User: The target is a bacterial nuclear transport factor 2 family protein.

Target sequence: MTEGKEETIKRYFSAWIHKGSDALNDLFEGDIFYSECYGPEYHGLSQVKRWFSEWNERGTVIQWDIKRMIHENEDYVVEWFFKCLYDGNLEAFDGVSWITFGLHGKIIEVKEFQSKSEHHHPYDVHTID

Starting binder: GPSPRELAKLQEFYQDLEFILERREQWYAAAVANGDSEARIERLREHIEQAKRLMAETLEKMQ

Modelled complex:
């Protein structure tokens, strides 16, 4: 099976881009735990799907780009960039998802962490002079 | 008038809104073709109008 856990993660990110909530049934365990970077936490696939629907009533994802992915055993850490329109406002930030796979190759836990997407360099990155 | 940095941000936002409008129009057309509920079709219509309103406001700020 070449589609593995990395493909499952990519399909999950794509589901947000395309508002494809039905895809979540194939990607998540029924007893998934989801801790989103905004603060709310969801218990079980039914709550995650409700959140997905309600979020998309107020927002539209523009980008959710995977920058880097590493893993050890069943744990994946995914670095990404996120941009959306929510309640008429543009929001953008960098983030990391810590994704744990359960039995049957489905996601059983997601923890999201965010940081600013705009960065600056308070010190010179080139010290030649 | 906006500064060069402010203008660049407004131009990027306008491009984001163009992308969003195109996607919302596609979802609206699909919802109509699929016979989705009247409530869903109306929400999609409202989302299209939101994007158009934001685009007009953004153009004004670029002046």
């Amino acid at each position: 099976m070449t589609e593995g856990k990395e493909e499952t993660i990519k399909r999950y990110f794509s589901a947000w881009i395309h508002k494809g909530s039905d895809a979540l049934n194939d990607l998540f365990e029924g007893d998934i735990f989801y801790s989103e970077c905004y603060g709310p936490e969801y218990h079980g696939l039914s709550q995650v799907k409700r959140w997905f629907s309600e979020w998309n009533e107020r927002g539209t994802v523009i980008q959710w780009d995977i920058k880097r992915m590493i893993h050890e055993n069943e744990d994946y850490v995914v670095e990404w960039f996120f941009k959306c329109l929510y309640d008429g406002n543009l929001e953008a930030f960098d983030g990391v998802s810590w994704i744990t796979f359960g039995l049957h190759g489905k996601i059983i836990e997601v923890k999201e962490f965010q940081s600013k997407s705009e960065h600056h360099h308070p010190y010179d990155v080139h010290t030649i002079d | 008038g906006p500064s060069p940095r402010e203008l660049a941000k407004l131009q990027e936002f306008y491009q984001d809104l163009e992308f969003i409008l195109e996607r919302r129009e596609q979802w609206y057309a699909a919802a109509v073709a699929n016979g989705d509920s009247e409530a869903r079709i109306e929400r999609l219509r409202e989302h299209i109008e939101q994007a158009k309103r934001l685009m007009a406001e953004t153009l004004e700020k670029m002046q």

Advisor: Every structure and binding effect discussed here is computed, not measured.

User: The first candidate combines W27R and R43N. Binder W27 packs on target H18, K19 and T60, and binder R43 forms a salt bridge with target E57. What happens?

Advisor: Computed binding goes down sharply, and no reliable pose emerges. Losing tryptophan's broad face may be costly, though the two effects cannot be separated.

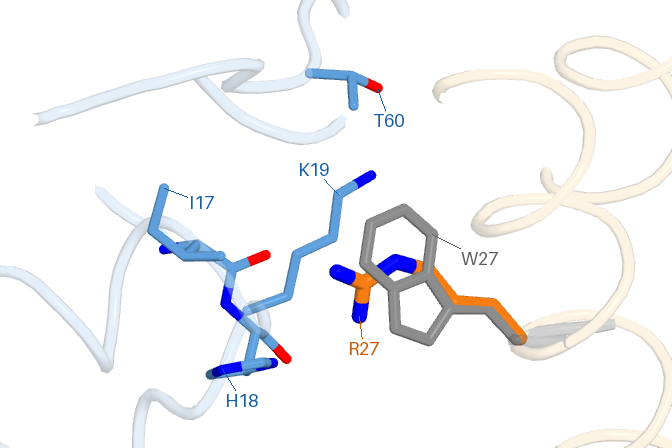
W27R overlaid on the earlier pose near target H18, K19 and T60, with the old side chain gray, the new one orange and the target blue. Throughout, dashed lines are the polar contacts of just the one model drawn; the discussion ignores those that don't recur across predictions.

User: What about R23L with L54N? R23 hydrogen-bonds to the backbone of target I17, while L54 rests on target L85 and G88.

Advisor: Predicted affinity decreases greatly, leaving the binder's placement uncertain. Leucine cannot make that hydrogen bond, and polar asparagine probably suits the greasy L85 poorly.

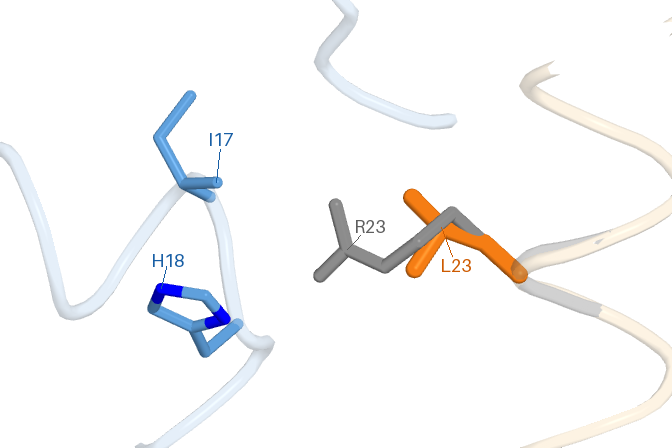
R23L overlaid on the earlier pose near target I17 and H18.

User: And E46R, where the binder's glutamate has no lasting target contact?

Advisor: It is predicted to be harmful. Arginine finds no partner either, so contacts do not explain the result.

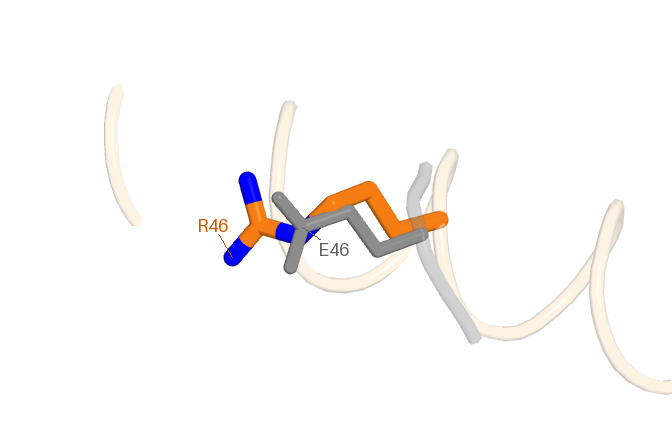
E46R, with no target residue close enough to draw.

User: Next come K9Y and R24V. K9 pairs with target E118, and R24 hydrogen-bonds to target T60.

Advisor: The predicted loss is large, with no dependable pose. Tyrosine lacks the charge and valine the polar group those contacts use; either could matter.

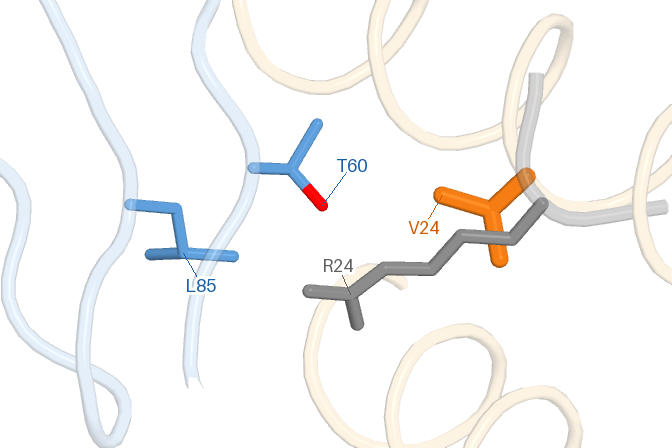
R24V beside target T60 and L85.

User: Binder F13 lies against target L85 and L90. How does F13Y fare?

Advisor: Computed binding goes down. Tyrosine keeps L90 but loses L85, although binder R23 gains a hydrogen bond to the target's V61 backbone. The added hydroxyl may fit this hydrophobic patch poorly.

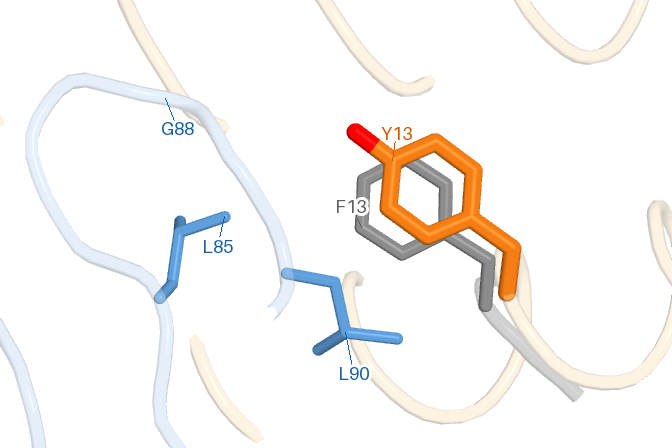
F13Y beside target L85, G88 and L90.

User: How about F13R with L54M, where both original residues touch target L85?

Advisor: Predicted affinity decreases. Methionine preserves the packing on target L85 and G88, whereas arginine holds only L90. That again suggests a nonpolar preference at 13, though methionine may contribute.

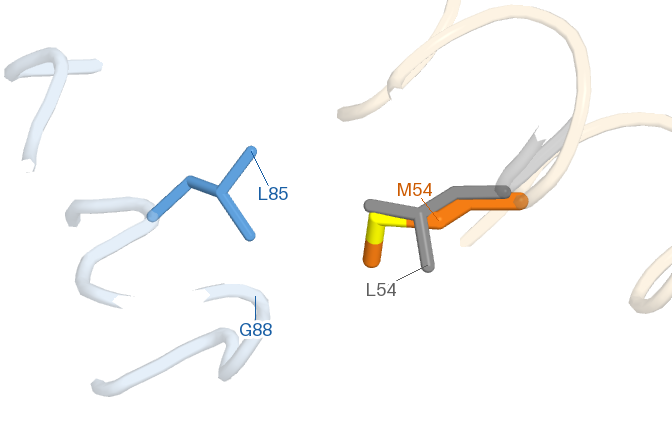
L54M beside target L85 and G88.

User: Binder Q50 only grazes target L85, D87 and G88. What does Q50R do?

Advisor: It is predicted to be very harmful, and the complex cannot be modelled with confidence. Despite the acidic D87 nearby, a long, charged side chain may be hard to accommodate.

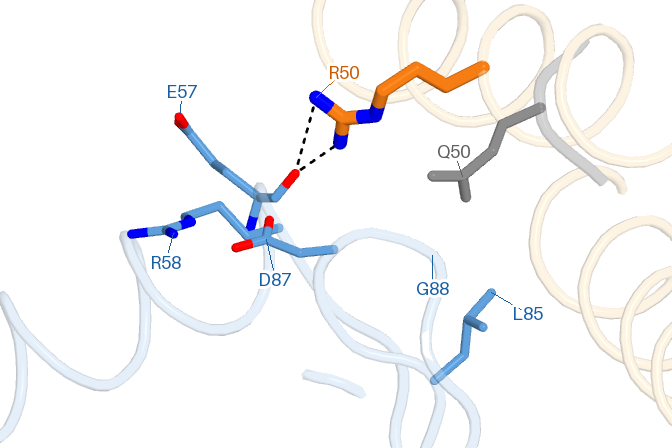
Q50R near target E57, L85, D87 and G88.

User: And Q50K at that site, plus E12K? E12 forms a salt bridge with target K83.

Advisor: Computed binding drops steeply, without a trustworthy pose. Lysine at 12 would repel K83, and lysine at 50 may share arginine's difficulty.

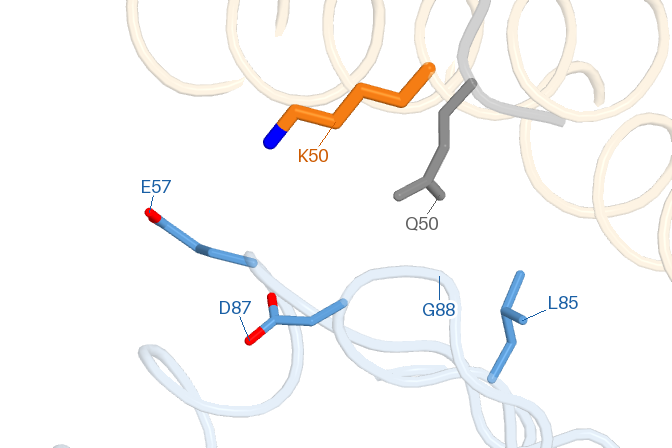
Q50K near target E57, L85, D87 and G88.

User: What if R24Y alone replaces the arginine bonded to target T60?

Advisor: It is predicted to be harmless but no improvement, so it is not kept. Tyrosine packs and hydrogen-bonds with target K19 and T60, and binder R23 bonds to target V61. However, binder W27 loses target T60 and binder H47 loses target E57, perhaps cancelling the benefit.

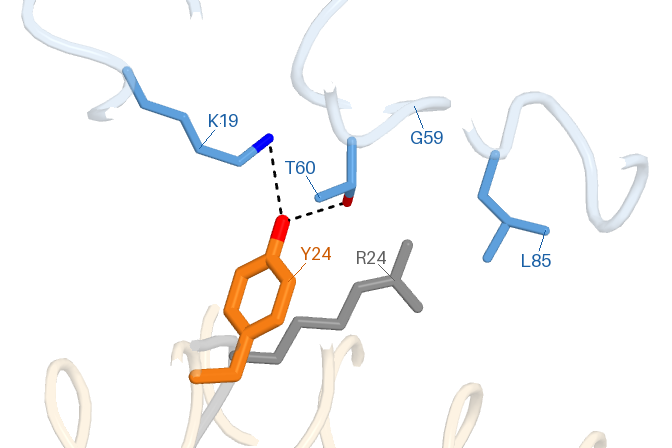
R24Y beside target K19, T60 and L85.

User: Now L17H with L54Y. L17 skims target L85, and L54 sits on target L85 and G88.

Advisor: A large predicted loss follows, and the binding mode is unresolved. Histidine brings polarity to a hydrophobic spot, and tyrosine may be too bulky against G88.

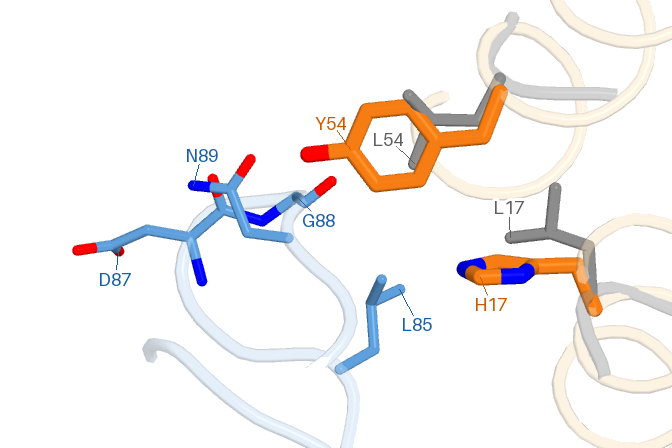
L54Y and L17H overlaid on the earlier pose near target L85, D87 and G88.

User: What about I20V with H47L? I20 packs on target I62 and L85; H47 hydrogen-bonds to the target's E57 backbone.

Advisor: Predicted affinity increases, making this the best design so far. Valine keeps both contacts and adds target T60, while leucine only brushes target N56 and E57. Binder L17 now packs on target L85, although binder R23 stops packing on target I17 and R43 loses its salt bridge. The smaller valine may let the helix settle better, but neither mutation is tested alone.

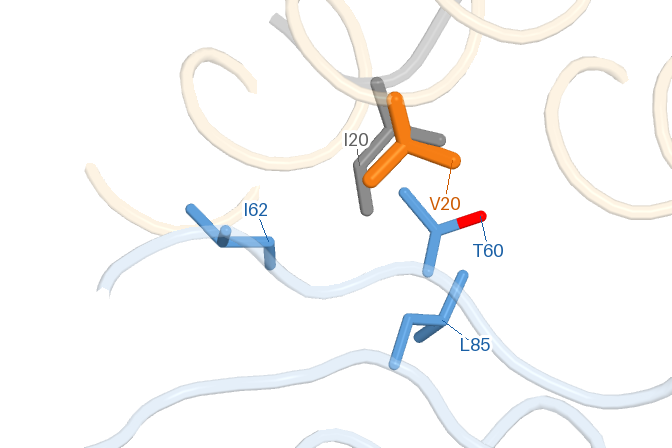
I20V beside target T60, I62 and L85.

User: On that design, R43 packs on target E57 and bonds to its backbone. What does R43N do by itself?

Advisor: Computed binding goes up, and the mutation is kept. Asparagine makes the same contacts, and binder D16 gains packing on target K83. With the salt bridge already gone, a shorter side chain may do the job with less flexibility to give up.

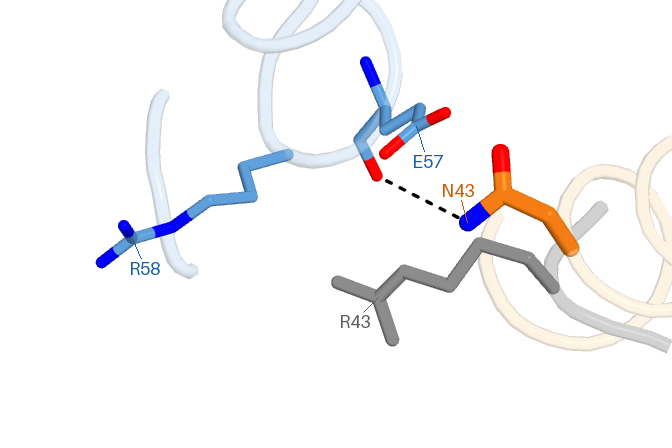
R43N beside target E57 and R58.

User: Next are F19L and L47A. F19 rests on target I62, and L47 lightly touches target N56 and E57.

Advisor: Predicted affinity decreases sharply. Leucine hardly reaches I62, and alanine has no stable contact. Binder R23 trades its hydrogen bonds to target I17 and H18 for V61, and binder N43 loses its bond to target E57. The smaller side chains probably leave the interface underfilled.

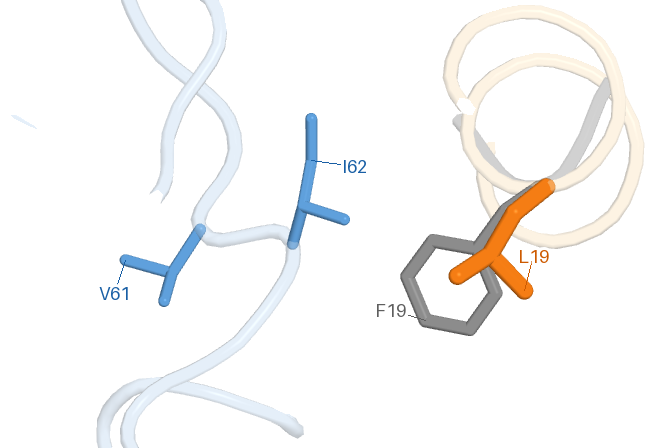
F19L beside target V61 and I62.

User: Binder E46 still lacks a regular partner. How does E46R fare in this setting?

Advisor: Computed binding is essentially unchanged, so E46 stays. Arginine now hydrogen-bonds to the target's E57 backbone, but an extra contact need not bring a predicted gain.

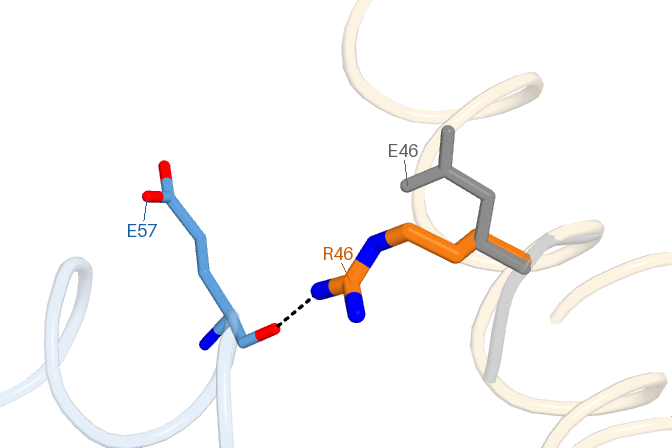
E46R beside target E57.

User: And D16Y with W27Y? D16 touches target I62, K83 and L90, forming a salt bridge with K83. W27 covers target H18, K19 and T60.

Advisor: The pair is predicted to be very harmful, and no convincing pose remains. Removing the charge at 16 or shrinking the ring at 27 could be responsible.

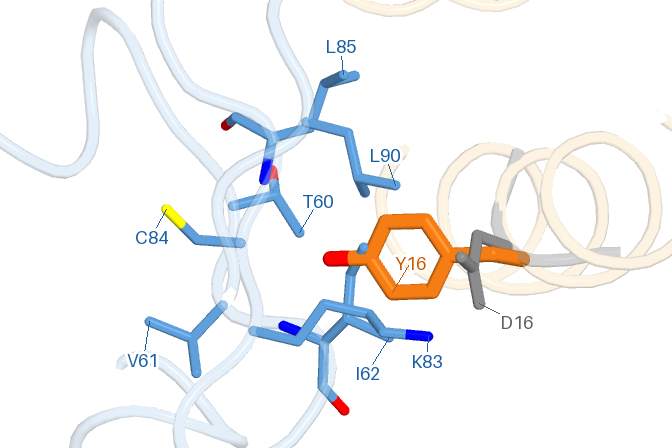
D16Y overlaid on the earlier pose near target I62, K83, L85 and L90.

User: What about D16E at that salt bridge, with L54E at the contact with target L85 and G88?

Advisor: Computed binding falls a long way, and the placement is again doubtful. Burying a charge at 54 is a plausible cause, though glutamate may also be too long at 16.

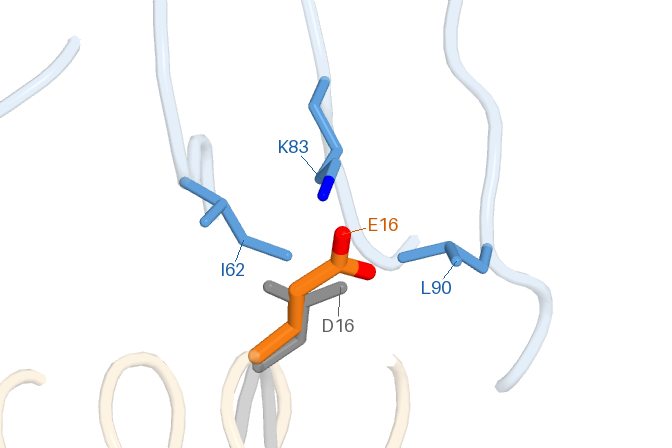
D16E overlaid on the earlier pose near target I62, K83 and L90.

User: Then E12H with R24S, changing the binder's partners for target K83 and T60?

Advisor: This gives a predicted loss. Histidine loses the salt bridge, serine scarcely reaches T60, and binder R23 no longer bonds to target H18. The missing polar contacts probably account for it.

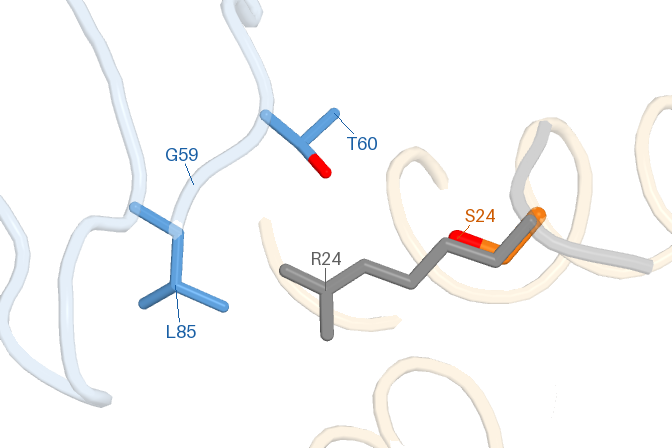
R24S near target G59, T60 and L85.

User: How do F19Y and R24N fare, at the contacts with target I62 and T60 respectively?

Advisor: Together they are predicted to be helpful, giving a new best design so far. Tyrosine still packs on I62 and asparagine still bonds to T60, while binder R23 loses its bond to the target's I17 backbone. The contacts do not explain the gain or credit either mutation.

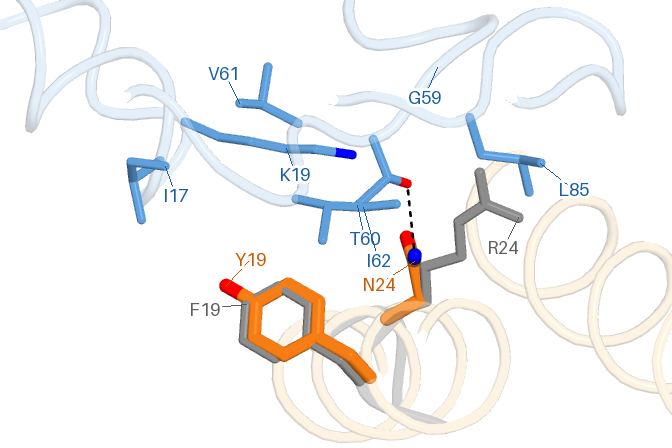
F19Y and R24N near target K19, T60, I62 and L85.

User: What about F13A with L47Y? F13 now packs on target L90, and L47 grazes target K19, N56, E57 and R58.

Advisor: Predicted affinity decreases. Tyrosine packs on target R58, G59, T60 and L85 and hydrogen-bonds with T60 and L85, while binder K9 and L17 gain contacts with target E118 and L90 respectively. But alanine hardly touches L90, and binder N43 stops packing on target E57. Losing the ring at 13 may outweigh the additions.

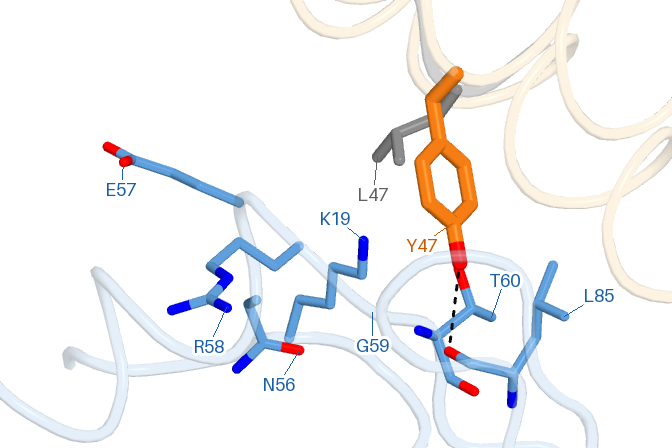
L47Y near target R58, G59, T60 and L85.

User: Which design comes out best, and what does this target want?

Advisor: The best carries F19Y, I20V, R24N, R43N and H47L, with a confidently modelled interface and a large predicted gain over the start.

Final binder: GPSPRELAKLQEFYQDLEYVLERNEQWYAAAVANGDSEARIENLRELIEQAKRLMAETLEKMQ

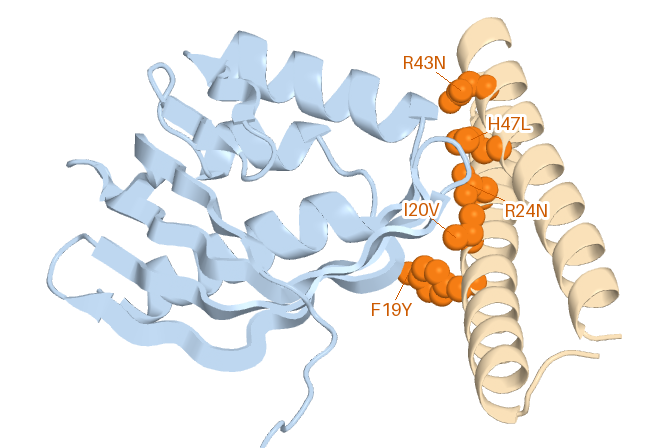
The final complex, with the target pale blue, the binder pale orange and the changed side chains as orange spheres.

The predictions favor hydrophobic cover for target I62, L85 and L90: F13, L17, an aromatic ring at 19 and compact V20 from the binder's first helix, plus L54 from its second. Binder W27 lies across target H18, K19 and T60, and the acidic binder residues E12 and D16 pair with target K83.

Hydrogen bonds complete the interface, from binder R23 to target H18, N24 to target T60 and N43 to the target's E57 backbone. Leucine is favored at binder 47 despite its light contact, and neutral Q50 rests on target G88.

The predictions argue against positive charge at binder 50, and against polar or tiny residues at 13. They also disfavor polar or bulky residues at 54, removing the acids at 12 and 16, and replacing W27, although those lessons come from paired mutations and are less certain.